Interviewer: What surface does the binder cover?

Designer: A largely hydrophobic patch of strands, loops and a short helix on the flagellar assembly factor FliW from a Planctomycetota bacterium. All structures and binding outcomes here are computed, not measured.

Interviewer: The target sequence is MRIATTRFGTVEVAADRVFHFPEGIPGFSGVRQFCLIDHPSAPAFQWLQAAEMPGLAFVVTNPHLFKPDYAIQVHRDELAPIELDDVARAMVLVILVVPRDDPRKMTANLQGPLVFNVEKRLAKQVVLAGNQYPIKYPVFSERTRESSGTSATGSA

The starting binder, a 72-residue minibinder, is HLNRELVREFMDFLRSMLSELESGKGGSAAAAARAAALANEDNYGKAKGSNEKLVEEAKRTIRKMLRILEQQ

Predicted starting complex, target first:
Amino acid sequence: MRIATTRFGTVEVAADRVFHFPEGIPGFSGVRQFCLIDHPSAPAFQWLQAAEMPGLAFVVTNPHLFKPDYAIQVHRDELAPIELDDVARAMVLVILVVPRDDPRKMTANLQGPLVFNVEKRLAKQVVLAGNQYPIKYPVFSERTRESSGTSATGSA
Amino acid sequence: HLNRELVREFMDFLRSMLSELESGKGGSAAAAARAAALANEDNYGKAKGSNEKLVEEAKRTIRKMLRILEQQ
Repeated sequence: MRIATTRFGTVEVAADRVFHFPEGIPGFSGVRQFCLIDHPSAPAFQWLQAAEMPGLAFVVTNPHLFKPDYAIQVHRDELAPIELDDVARAMVLVILVVPRDDPRKMTANLQGPLVFNVEKRLAKQVVLAGNQYPIKYPVFSERTRESSGTSATGSA
Repeated sequence: HLNRELVREFMDFLRSMLSELESGKGGSAAAAARAAALANEDNYGKAKGSNEKLVEEAKRTIRKMLRILEQQ
């Protein structure tokens, strides 16, 4: 129900919405406690708010809402820090980037999903290998169908 | 289609944030920081301080985003 912060005052967060990131998030490795803050009128979009760094938050969403075939393979070694033995048991969210000049160009980082062990309240960002999923995937565009044909024109 | 429904939900997300900024005067520093982070597009969601000028810039940016999305 309550999470004390030192800078923003009181944050209303249910205890089961607080997650420990044992390794932090890349670029913010010292920040290890995050809260998911939902919006009842817009359940698809959540804030992942750093509990101890009030100026740090990410907009996140379930990637299956816009890419139903999104499927990731994650080595057991990558999941050990969050006490999972199989990514199929995880909740997966992705970080969104919303261009301020045109929100229609919103992108999702499909290469770096956030993987949550909901039962243990642990999570991490996993960086997927190479070339299967982009860092800037269009969320609202129908261009996804066209890009599959274009990718086949490689120099091979 | 799912993309249209997701656009609608994002518009509701933006409206909720705008309503919070408009009604939470003086007490919504966390909401203002999140809205400013969104409006500044710095990819990390970071926001600095509770500057009232940043809040007004965030409101302006959110209203602009809503206008663009409503033209779909």

How do they meet?

Designer: The binder's first helix lies across target F45, W47 and F140, its second reaches W47 and Q49, and its third follows the loop from V98 to R104. Each trial mutates the parent sequence, the best binder so far, and is compared with it.

Interviewer: What do E9→D, L38→H and Q72→G do?

Designer: Computed binding goes down. The shorter D9 loses target P43 and a hydrogen bond to the A44 backbone. H38 gives up leucine's hold on target W47 and V98, G72 hardly reaches R104, and the pose shifts. Any of the mutations could be responsible.

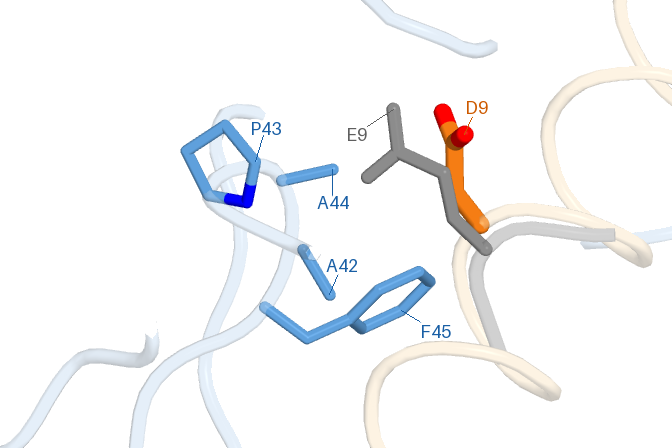
E9→D beside target P43, A44 and F45, with the old side chain gray, the new one orange and target residues blue. Here and below, any dashes link polar atoms that lie close in one sampled model; the text follows the consensus of the predictions, so the two can differ.

Interviewer: And N3→H, D12→M and L38→Q?

Designer: The variant is far inferior by the score, with no reliable placement on the target. In the parent sequence, N3 rests on target F140 and D12 only grazes S41 and A42. Making L38 polar again may hurt, but that change is not isolated.

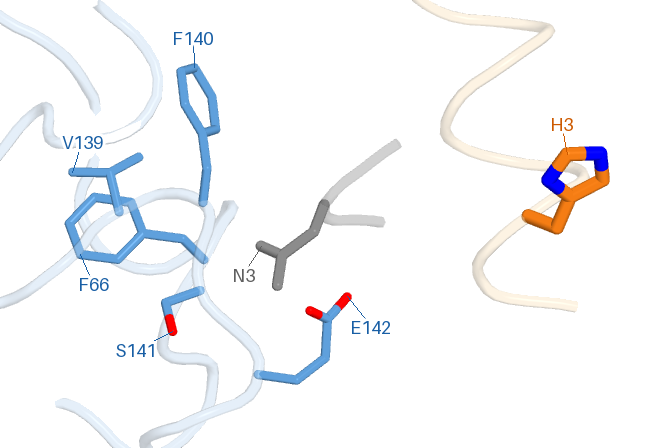
N3→H, overlaid on the parent pose, near target V139, F140 and S141.

Interviewer: What about M17→F, in the first helix?

Designer: Predicted binding is improved. Both side chains touch target W47, and binder A33 now meets target G55. A rigid aromatic ring probably fits against tryptophan better than flexible methionine does. F17 joins the parent sequence.

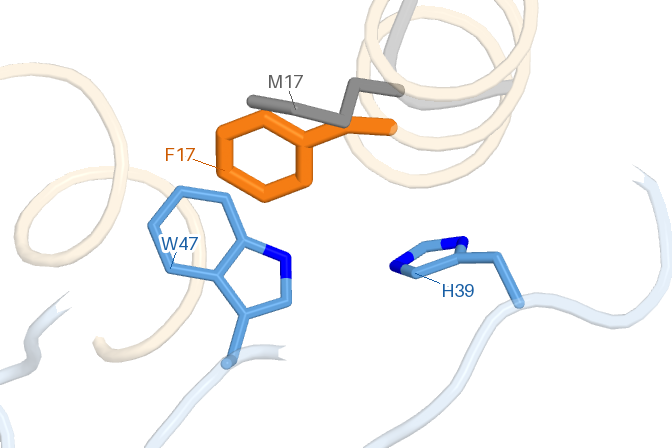
M17→F with target H39 and W47.

Interviewer: How do A30→E, A39→T and E57→D fare?

Designer: The predicted effect is positive, and all three are carried forward. Where alanine touches target Q49, the longer E30 in the second helix also reaches F8, G9 and P54. Binder position 39 stays marginal and position 57 has no lasting contact, so E30 is the likeliest contributor, though it is not tested alone.

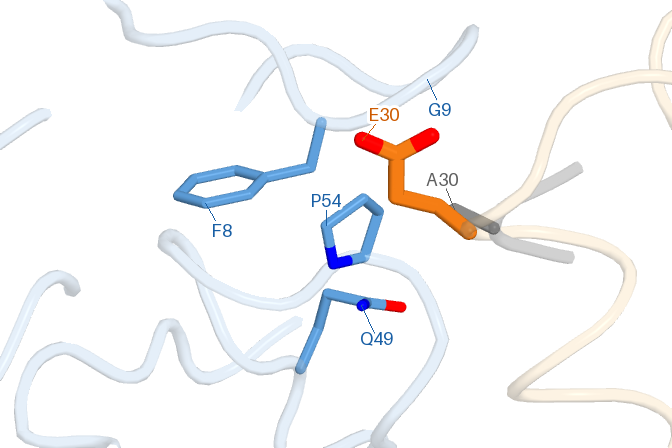
A30→E among target F8, G9, Q49 and P54.

Interviewer: What happens with F13→D?

Designer: Computed binding goes down sharply, and the complex has no dependable pose. F13, in the first helix, nestles among target H39, F45, W47 and V59. Aspartate presumably leaves that space unfilled while putting a charge in hydrophobic surroundings.

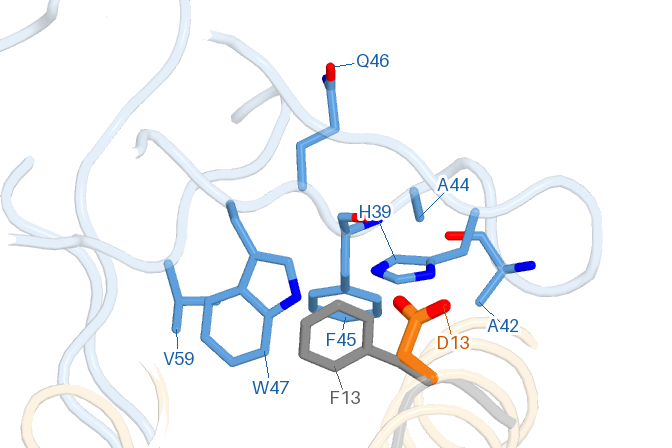
F13→D, overlaid on the parent pose, among target H39, F45, W47 and V59.

Interviewer: And F10→Y, F13→V and L69→Q together?

Designer: Predicted binding is greatly reduced, again without a trustworthy pose. Tyrosine adds a hydroxyl where F10 meets target F45, V98, M106 and F140. Valine shrinks position 13, and glutamine replaces the leucine lying against target P103. This trial cannot separate their effects.

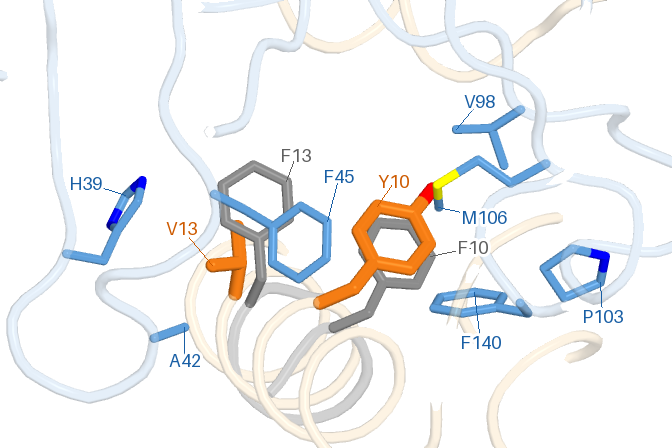
F10→Y and F13→V, overlaid on the parent pose, near target H39, F45, V98, M106 and F140.

Interviewer: What does F13→M do?

Designer: It is inferior by the score. Methionine keeps target H39, F45 and W47 but misses V59, and binder R34 loses its hydrogen bond to target Q49. Hydrophobic character seems enough to preserve a pose, with phenylalanine filling the site better.

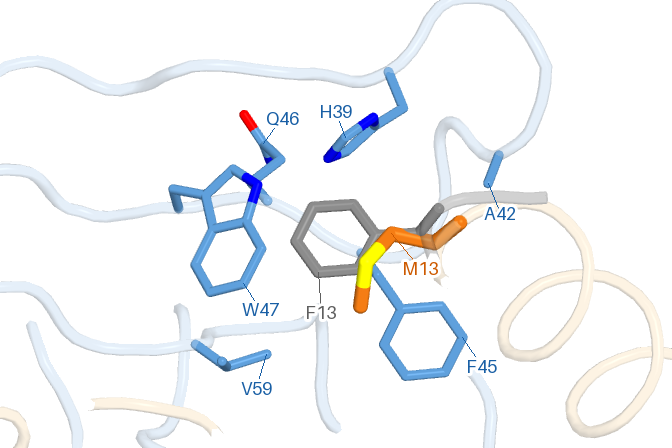
F13→M with target H39, F45, W47 and V59.

Interviewer: What comes of L6→M, E30→M and A33→R?

Designer: The predicted effect is strongly negative. M6 loses target F66, M30 loses F8 and G9, and R33 keeps G55 but loses L56. Binder A29 also leaves target P54, while binder Y44 finds target F28. Both of the first two helices seem to fit less closely, so no single mutation can be blamed.

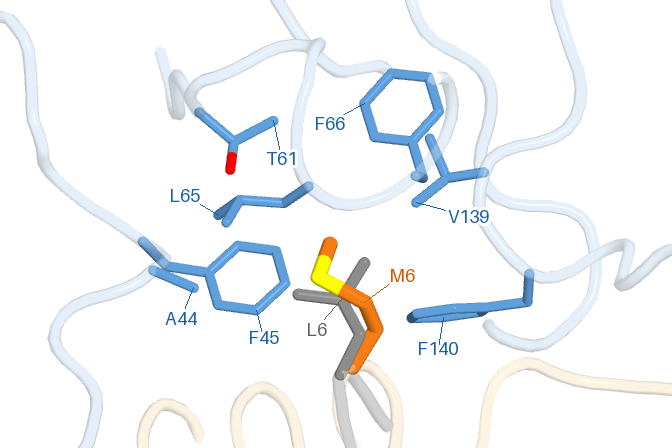
L6→M near target F45, L65, F66 and F140.

Interviewer: How about E9→L, E30→A and R34→Q?

Designer: Predicted binding is reduced. L9 still touches target A44 but cannot hydrogen-bond through its side chain, and A30 only skims the surface. Q34 stays against target W47 without arginine's hydrogen bonds to Q49 and the F8 backbone. Those lost polar links are a plausible cause.

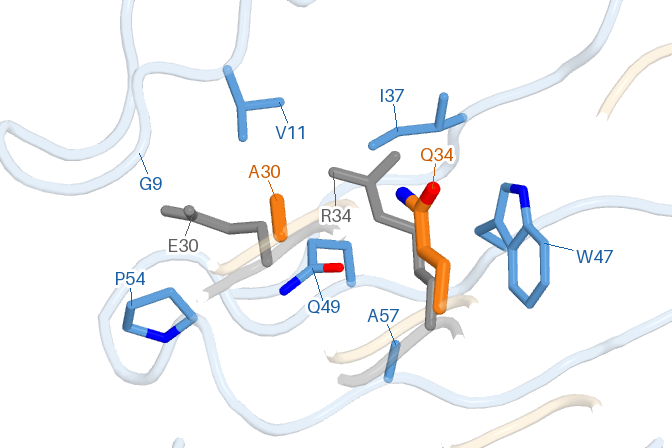
R34→Q and E30→A near target G9, W47, Q49 and P54.

Interviewer: And G27→D, A29→E and T61→V?

Designer: Computed binding stays about level, so the parent sequence stands. Loop residue D27 brushes target P54, which E29 touches just as alanine does. V61 stays against target R100 without threonine's hydrogen bond, and binder E30 loses target F8. These changes may be minor or may offset one another.

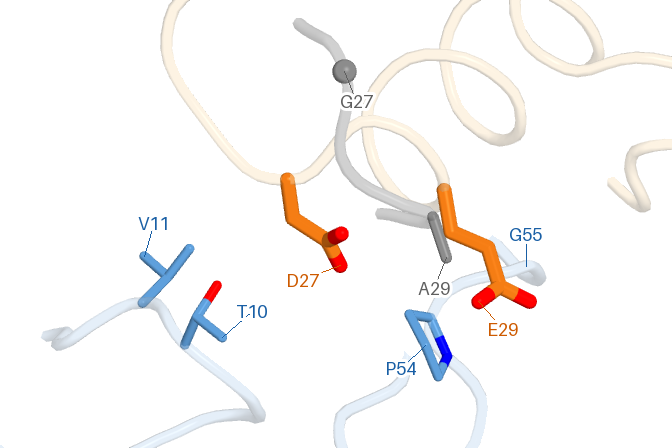
A29→E and G27→D near target P54 and G55.

Interviewer: What is the result of F17→K?

Designer: Computed binding goes down. Lysine still lies against target W47, and binder Y44 even gains target I95 and V97, so the contacts alone do not explain it. As with methionine, a flexible chain may suit tryptophan less well than a ring, and lysine also brings a charge.

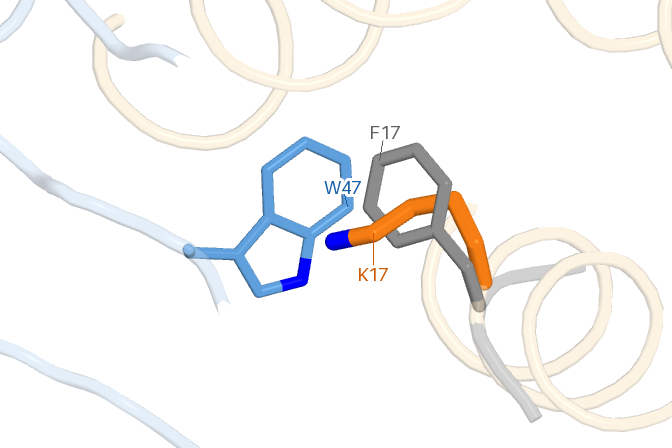
F17→K beside target W47.

Interviewer: What about N40→V, D57→Y and Q72→Y?

Designer: This combination is inferior by the score. Y57 gains a hydrogen bond to target R100, and Y72 keeps the contact with R104. However, V40 loses asparagine's faint contact with that same target loop, and binder E30 leaves target F8. The cause is unclear, but an added hydrogen bond evidently guarantees nothing.

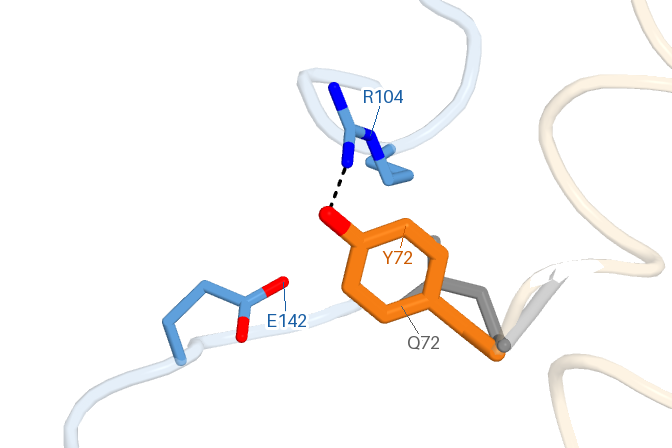
Q72→Y near target R104 and E142.

Interviewer: How does A29→M fare?

Designer: Predicted binding is essentially unchanged, and the mutation is not kept. Methionine adds target G55 to alanine's contact with P54. Elsewhere, binder L2 replaces N3 against target F140, and binder L38 reaches target V98. Position 29 probably lies at the rim, where extra bulk matters little.

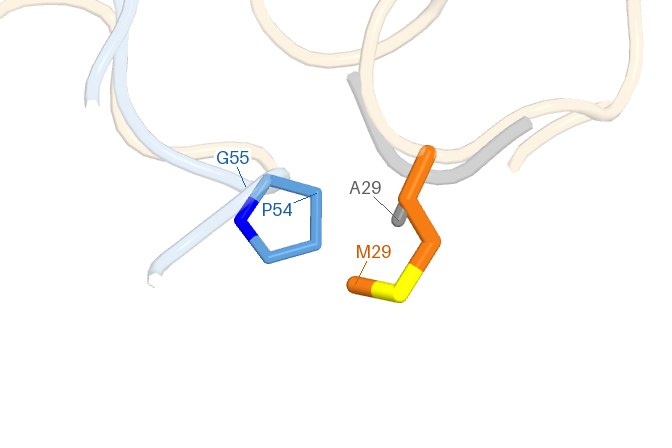
A29→M beside target P54 and G55.

Interviewer: And L69→Q alone?

Designer: The predicted effect is negative and large. Leucine in the third helix sits against target P103, whereas glutamine only grazes R104. Binder L38 also loses target W47, and binder Q72 loses R104. The leucine against proline's nonpolar ring appears to steady a wider area, and this mutation could account for much of the earlier drop alongside F10→Y and F13→V.

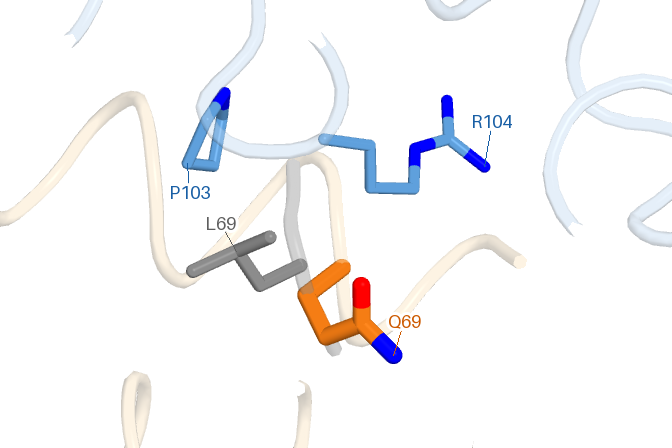
L69→Q near target P103 and R104.

Interviewer: What do E9→K, E30→A and R34→A give?

Designer: Predicted binding is reduced. K9 retains only target A44, without the hydrogen bond, and A30 has little reach. A34 touches target W47 but loses arginine's hydrogen bonds. Binder S16 forms new ones to target H39 and S41, which apparently do not compensate.

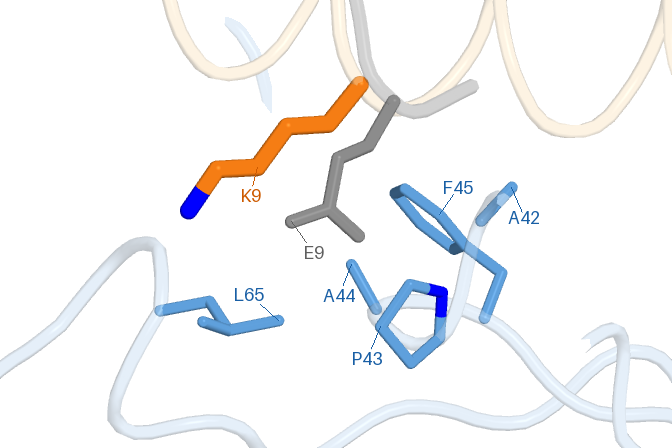
E9→K near target P43, A44 and F45.

Interviewer: What about S16→A?

Designer: The predicted effect is roughly neutral, and the parent sequence keeps serine. Either side chain makes only glancing contact with target H39 and S41, so the hydroxyl seems dispensable in this pose.

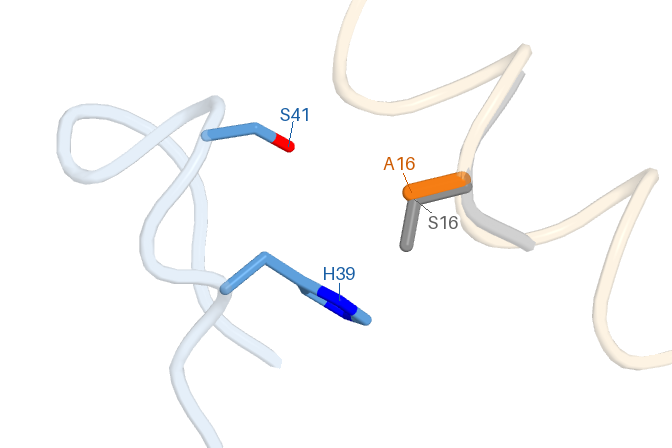
S16→A beside target H39 and S41.

Interviewer: And E9→A, E30→A and R34→Y?

Designer: Computed binding goes down steeply. A9 retains only target F45, and A30 now meets T6 and R7, with a backbone hydrogen bond to T6. Y34 touches target R7, W47, Q49 and A57 and hydrogen-bonds to Q49, but loses the bond to the F8 backbone. The bulky ring may force a less favorable arrangement, though the mutations cannot be disentangled.

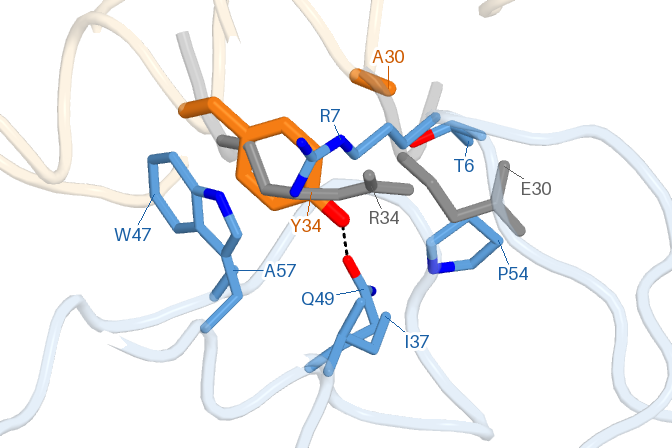
R34→Y and E30→A near target T6, R7, W47, Q49 and A57.

Interviewer: What happens with F13→Y, A29→K and N40→F?

Designer: Predicted binding is much reduced, and no convincing pose emerges. Binder position 29 has tolerated other side chains beside target P54, and N40 is a peripheral loop residue. I suspect the hydroxyl at position 13 suits the site near target F45 and W47 poorly, but the bulky F40 or the charged K29 could contribute.

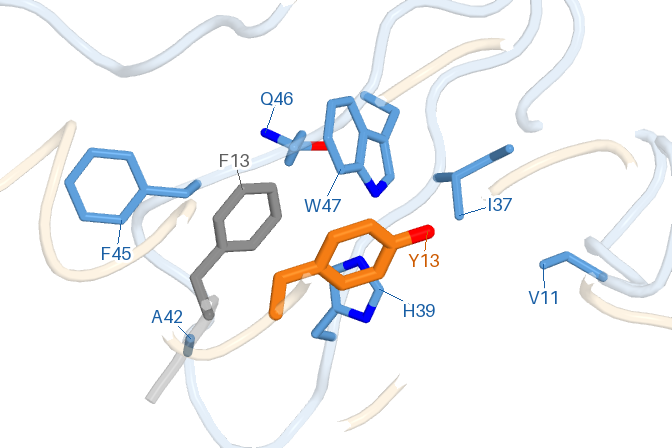
F13→Y, overlaid on the parent pose, near target I37, H39, F45 and W47.

Interviewer: And I68→W?

Designer: It is inferior by the score. Both side chains lie against target P103 and R104, so the contacts offer no clear explanation. Tryptophan may be too bulky for this end of the third helix.

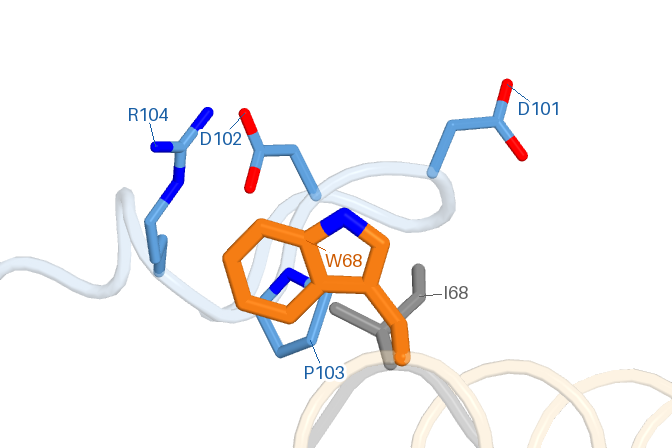
I68→W beside target P103 and R104.

Interviewer: Which design comes out best overall?

Designer: The one carrying M17→F, A30→E, A39→T and E57→D. It is far superior to the start by the score, and its interface is predicted with confidence. Its sequence is HLNRELVREFMDFLRSFLSELESGKGGSAEAAARAAALTNEDNYGKAKGSNEKLVEDAKRTIRKMLRILEQQ

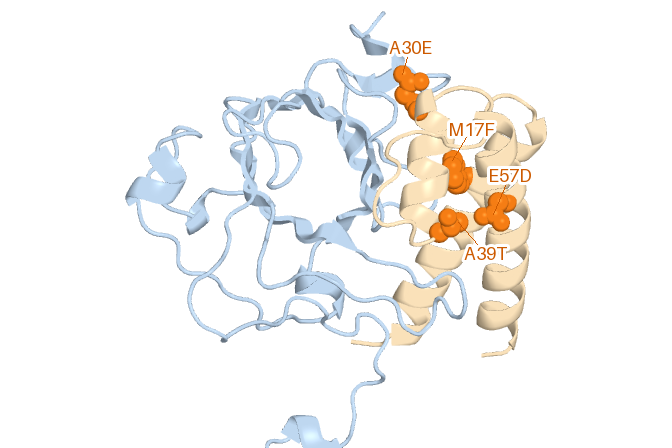
The final complex, with the target pale blue, the binder pale orange and side chains that differ from the start as orange spheres.

Interviewer: So what does this target want from a binder?

Designer: The predictions favor phenylalanine at binder position 13, among target H39, F45, W47 and V59, another at 17 against W47, and leucine at 69 against P103. Single mutations support each, and also favor isoleucine over tryptophan at 68. Binder L6, F10 and L38 extend the hydrophobic face, though they are only changed alongside other residues.

Around that face, the predictions favor long polar side chains: binder E9 bonding to the target's A44 backbone, E30 reaching G9 and P54, and R34 bonding to Q49 and the F8 backbone. That evidence also comes from combined mutations. Binder positions 16 and 29 look tolerant. Avoid charged or polar replacements in the hydrophobic face, and avoid trading established contacts for bulk or a new hydrogen bond at the edge.